Fitting a small helical binder to an M48 peptidase

How does a small protein hold on to a surface where greasy side chains lie among charged ones? Covering the greasy groups pays, but any charge stripped of its water needs a new partner. That is the problem posed by a patch of strands and loops on our target, a family M48 peptidase from Pseudomonadota.

Here is the target, possibly one domain of the full protein: MLRRFQACFPDVVYDTDLAVELANGQAFLDGDLKRVRLYGGLVRHREMTSAALALTLAHETGHHLGGPPFLPFHRWLSSEERATEWGTTVGLQRVFGERTARRIAGQGGRQLERIRGASDVTT

And here is the starting binder, 87 residues long: GVYEGFTPKERYLAEYSIRPTRRTYEYVLRKLRAGELSLEEAVEEAADNVVFFVKGLLPDISEEKLERLRRHLKRLYERRLRRAAAQ

Co-folded model of the target and the binder:
Amino acid sequence: MLRRFQACFPDVVYDTDLAVELANGQAFLDGDLKRVRLYGGLVRHREMTSAALALTLAHETGHHLGGPPFLPFHRWLSSEERATEWGTTVGLQRVFGERTARRIAGQGGRQLERIRGASDVTT
Amino acid sequence: GVYEGFTPKERYLAEYSIRPTRRTYEYVLRKLRAGELSLEEAVEEAADNVVFFVKGLLPDISEEKLERLRRHLKRLYERRLRRAAAQ
């Protein structure tokens, strides 16, 4: 999954930190690099699915590529709402095409809601 | 200390976040050496970068705790950047 996003968005660097038990991902600036990191609590979650993982990657990518409006504490990262909008449309469509992107956005959204409701959520 | 009153989760994630961020340090040092940032500006940018990282992981952390982390990071980066700039 990460390799597919990396191929579609070469200006973003994707990695994991599996030792960290957070059930979340994070977009951040690492010097001059736009980075998306997934943590072990999310990747190893027993209810994790390919659709939920893809939607998470698309959302976090959207923080870097979505444009305004930006987060109040970080003027270079798109807001949560904008990251979701960009991710569920442009982001997923670039990786999977329009029809598959719609299925992932719907199915993945419901799956992520269950994952966040069943575990500690950070952010 | 800097972590007074932190929950175990807050402390773990804060410590994770303030581990040497080599790319952040190298980025601001490069800008400092190029004359694009003053020492004060480089220190502020490096500390802000880490504080924003912490806020992303701990959105409910108090502003007081974030400010203590910010001051701590500014002291660390000032010492490192001042030493490197003297070379």

Every structure and outcome here is a computed prediction, untested at the bench. Each trial makes one or more swaps in the running best, initially this starting binder.

We begin with K55N+L57E, in the binder's second helix. K55 rests on target F73, and L57 on target Q26 and Y39. The predicted grip loosens sharply. No reliable bound arrangement emerges; one plausible cost is putting a charge where leucine was sheltered.

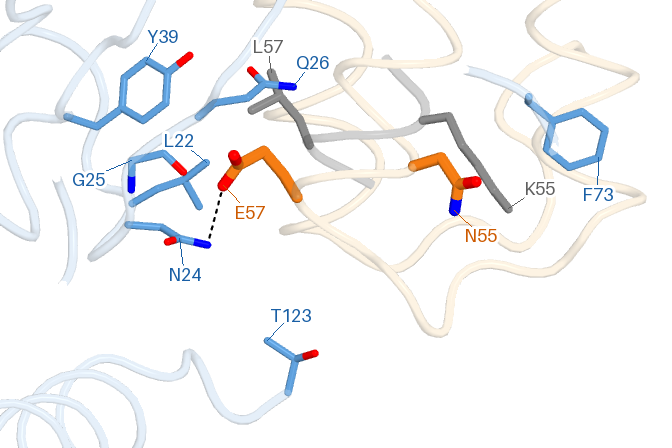
K55N+L57E near target Q26, Y39 and F73, with old side chains gray, new ones orange and target residues blue. Dashes in these pictures mark polar contacts in a single prediction; the description keeps to bonds found in a majority of the models.

In the first helix we try R23V+Y27A. R23 lies against target D30 and L33 and forms a salt bridge with D32, while Y27 covers target G31 and D32. Introducing the pair is predicted to lower binding greatly. The binder cannot be placed with confidence, perhaps because two short side chains fail to reach that loop.

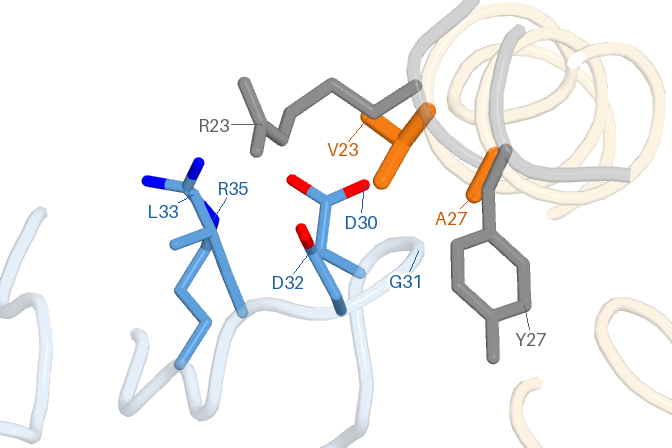
R23V+Y27A overlaid on the earlier pose, beside target D30 through L33.

Next is L13R+N49E. L13 has no steady partner, and N49 hydrogen-bonds to the backbone of target L29. In the model, this variant binds far less strongly than the running best. Its position is uncertain, though glutamate could not replace a hydrogen bond donated by asparagine.

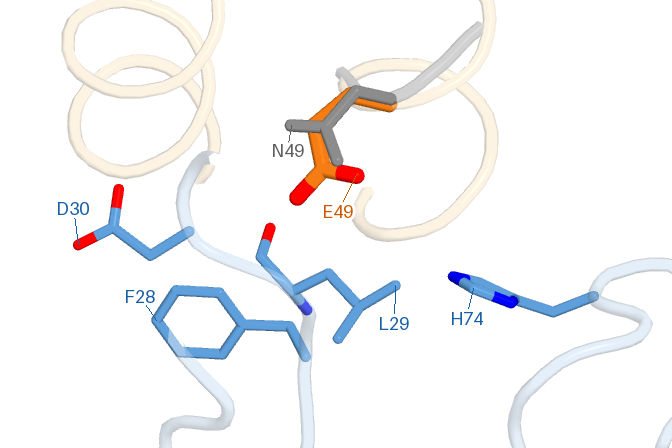
N49E overlaid on the earlier pose, near target L29 and H74.

Now take Y16H+R30K. Y16 hydrogen-bonds to target D17 and R37 and nestles against V20 and Y39; R30 pairs with target D32. Carrying both swaps, the binder is probably much weaker, and it finds no convincing pose. Lysine keeps the charge, so I suspect the histidine, which lacks tyrosine's reach.

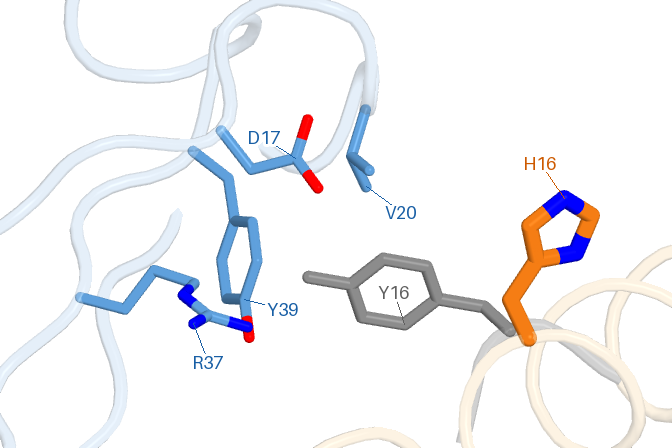
Y16H overlaid on the earlier pose, among target D17, V20, R37 and Y39.

F53Q+L57Y returns us to the second helix. F53 presses on target Q26 and F28, its backbone hydrogen-bonding to Q26, and L57 meets target Q26 and Y39. These swaps shift predicted binding very unfavorably. Without a dependable pose, we can only guess that glutamine is too polar, or tyrosine too bulky.

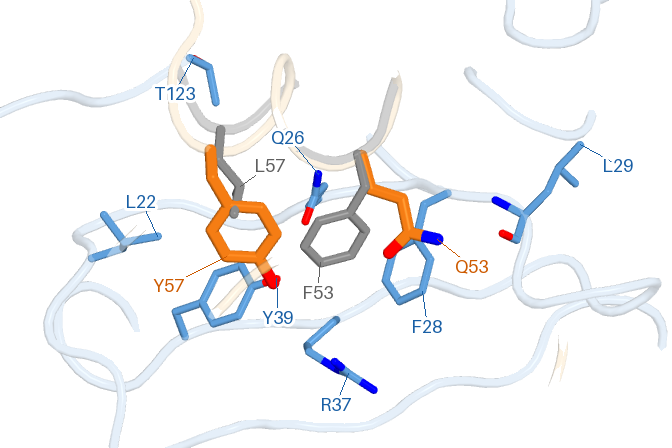
F53Q+L57Y overlaid on the earlier pose, near target Q26, F28 and Y39.

What about F52T+F53W? F52 leans on target F73 and H74, and F53 on target Q26 and F28. Given these swaps, the binder will likely bind much worse. No clear complex forms in the model. Removing one ring and enlarging its neighbor may spoil a close fit.

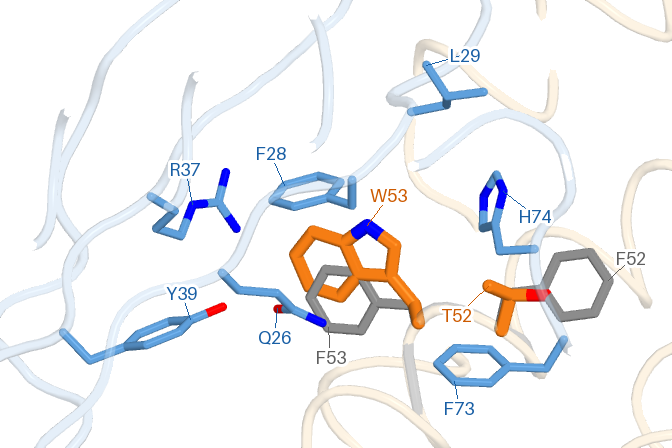
F52T+F53W overlaid on the earlier pose, near target F28, F73 and H74.

P20Q+L76R changes the first and third helices, at residues with no steady hold on the target. The predicted grip tightens, and this becomes the running best. The binder shifts: its Q20 hydrogen-bonds to target R37 and its E45 pairs with target R75, while its K55 leaves target F73. Binder R76 finds no lasting partner. Trading a helix-distorting proline for a hydrogen bond is an attractive explanation, but the two swaps are not tested apart.

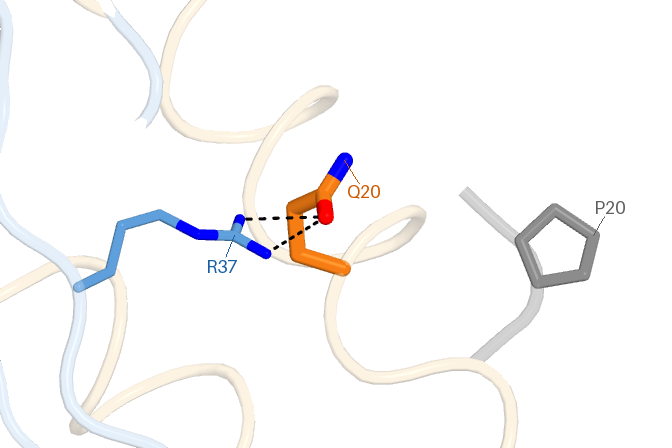
P20Q beside target R37, with the two binders overlaid.

E45R alters a glutamate that now has that salt bridge to target R75 and a hydrogen bond to target W76. Introducing it is expected to lower binding steeply. The arginine keeps neither contact, presumably because a positive side chain is unwelcome beside target R75.

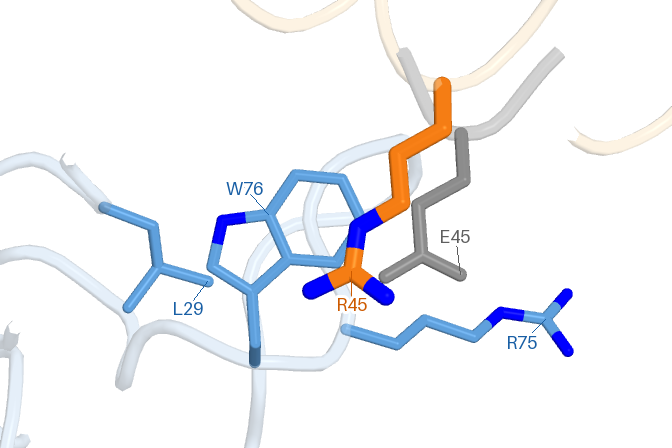
E45R near target L29, R75 and W76.

L57W replaces a leucine now tucked against target L22, Q26 and Y39. The variant is computed to bind far less strongly than the running best. Yet tryptophan keeps those neighbors, reaches target N24 and hydrogen-bonds to Q26. Elsewhere, binder E45 loses target R75 and W76, and binder N49 loses a hydrogen bond to target H74. The large ring may win local contacts by unseating distant ones.

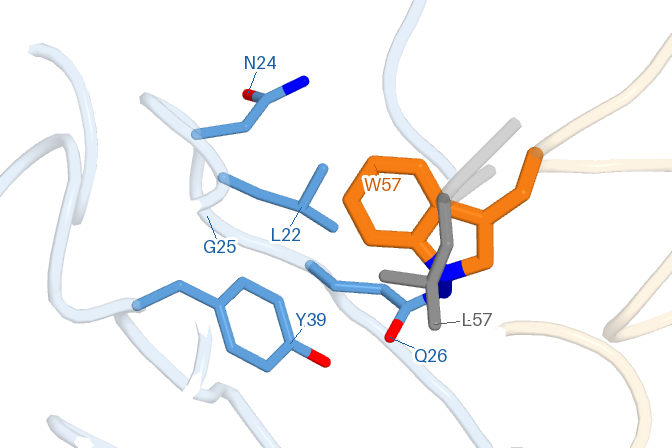
L57W among target L22, N24, Q26 and Y39.

K55H changes a lysine that currently has no steady target contact. Carrying it, the binder is probably about as strong as the running best, which keeps its lysine. Histidine finds no partner either, so there seems little to gain or lose.

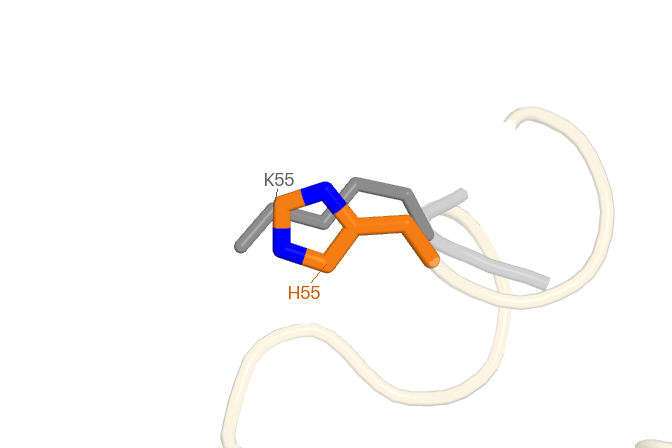
K55H, with no target residue near enough to draw.

T24A trims a first-helix threonine that only grazes target L29, D30 and G31. It shifts predicted binding favorably, and we carry it forward. Alanine grazes the same residues. Binder R23 settles against target L33, while backbone hydrogen bonds from binder R22 and R23 to target D30 disappear, as does the bridge from binder R30 to target D32. These contacts do not explain the gain; alanine's liking for helices might.

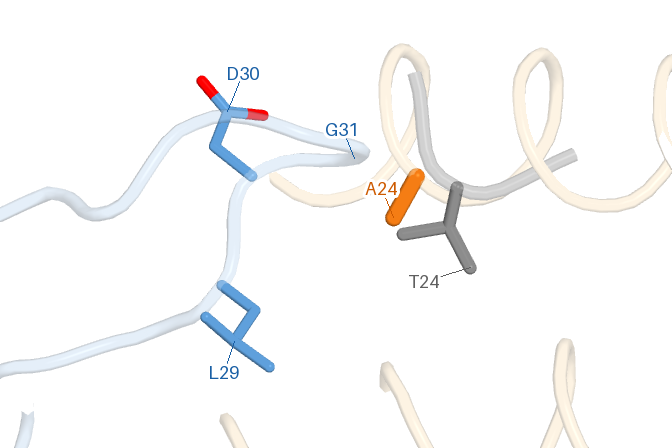
T24A beside target L29, D30 and G31.

Consider Y27K+P59F. Y27 lies over target G31 and D32, while P59, in a binder loop, has no regular partner. Given these swaps, the binder will likely bind far worse. K27 forms a salt bridge to target D32, but binder R23 loses its own, and F59 merely brushes target D120. Lysine may simply displace the arginine while giving up the ring's packing.

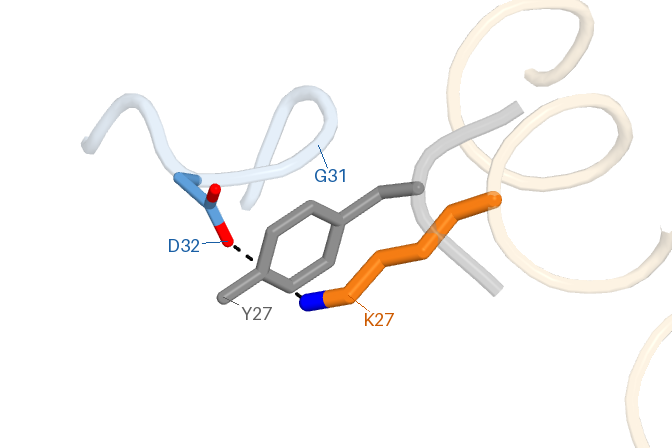
Y27K beside target G31 and D32.

In Q20E+D60H, the old glutamine hydrogen-bonds to target R37, and the old loop aspartate holds nothing steadily on the target. The modelled grip tightens, giving a new running best. E20 makes a salt bridge with target R37, and H60 just skims target T122. The charge pair is the likelier cause, although we cannot exclude the loop swap.

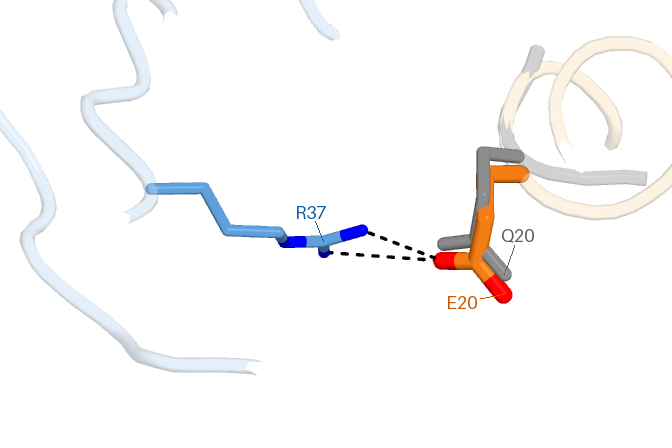
Q20E beside target R37.

Now K55F+G56L. In the running best K55 is back against target F73, and G56 lightly touches target N24 and Q26. Introducing the pair is predicted to lower binding greatly. F55 has no stable contact, L56 presses on target Q26, and binder F53 loses its backbone hydrogen bond to that glutamine. Glycine may be what lets the helix come close enough.

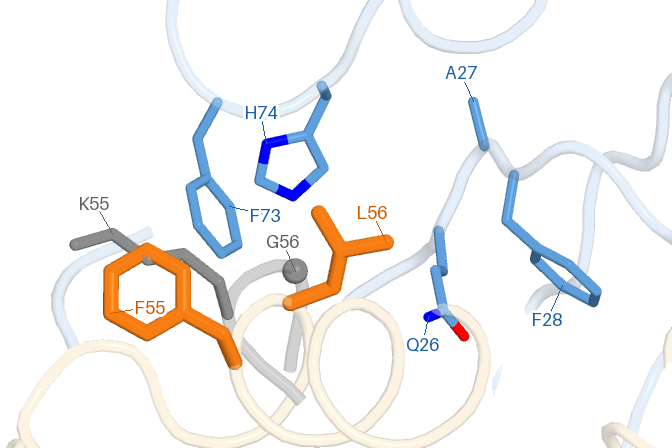
K55F+G56L near target Q26, F28 and F73.

E20R+F53M changes the partner of target R37 and the ring lying on target Q26 and F28. This variant is modelled to bind far less strongly than the running best. R20 puts a positive charge near target R37; M53 keeps target F28 and the backbone hydrogen bond, but no longer packs against Q26. Repulsion and thinner packing could both contribute.

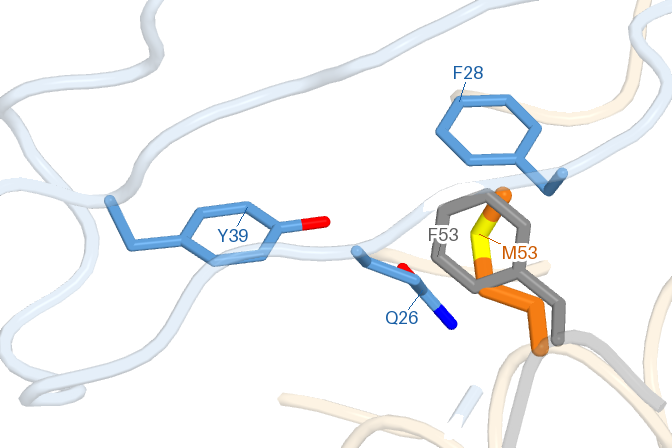
F53M near target Q26, F28 and Y39.

E20K+F53W exchanges the same salt-bridging glutamate and the same packed ring. The swaps shift predicted binding very unfavorably, leaving no trustworthy pose. Like charges may again repel, and tryptophan may be too large, but neither is isolated.

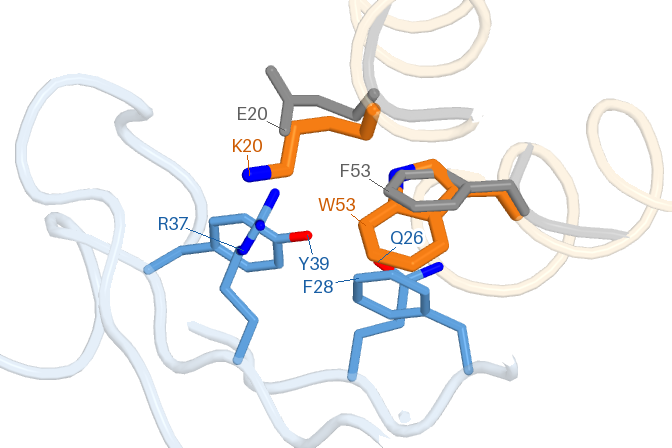
E20K+F53W overlaid on the earlier pose, near target Q26, F28 and R37.

The best design overall therefore carries P20E+T24A+D60H+L76R. It has a confidently modelled interface and is predicted to bind far better than the start.

Its sequence is: GVYEGFTPKERYLAEYSIRETRRAYEYVLRKLRAGELSLEEAVEEAADNVVFFVKGLLPHISEEKLERLRRHLKRRYERRLRRAAAQ

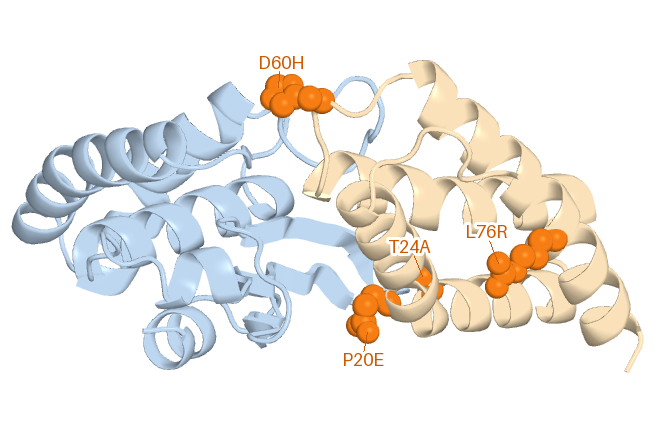
The final complex, with the target pale blue, the binder pale orange and side chains that differ from the start as orange spheres.

So what does this target want? On the binder's first helix, the predictions favor tyrosine at 16, linking target D17 and R37, and an acid at 20 to meet that same arginine. They favor arginine at 23 and an aromatic ring at 27 against the target's D30 to L33 stretch, with a small alanine at 24. On the second helix they favor glutamate at 45, phenylalanines at 52 and 53 against target F73, H74 and F28, glycine at 56, and a moderately sized leucine at 57 against target L22, Q26 and Y39.

Many of these preferences rest on paired swaps, so hold them loosely. The predictions argue against positive charges at binder positions 20 and 45, against stripping out the interface rings, and against extra bulk around target Q26, where a new contact can come at the price of existing ones.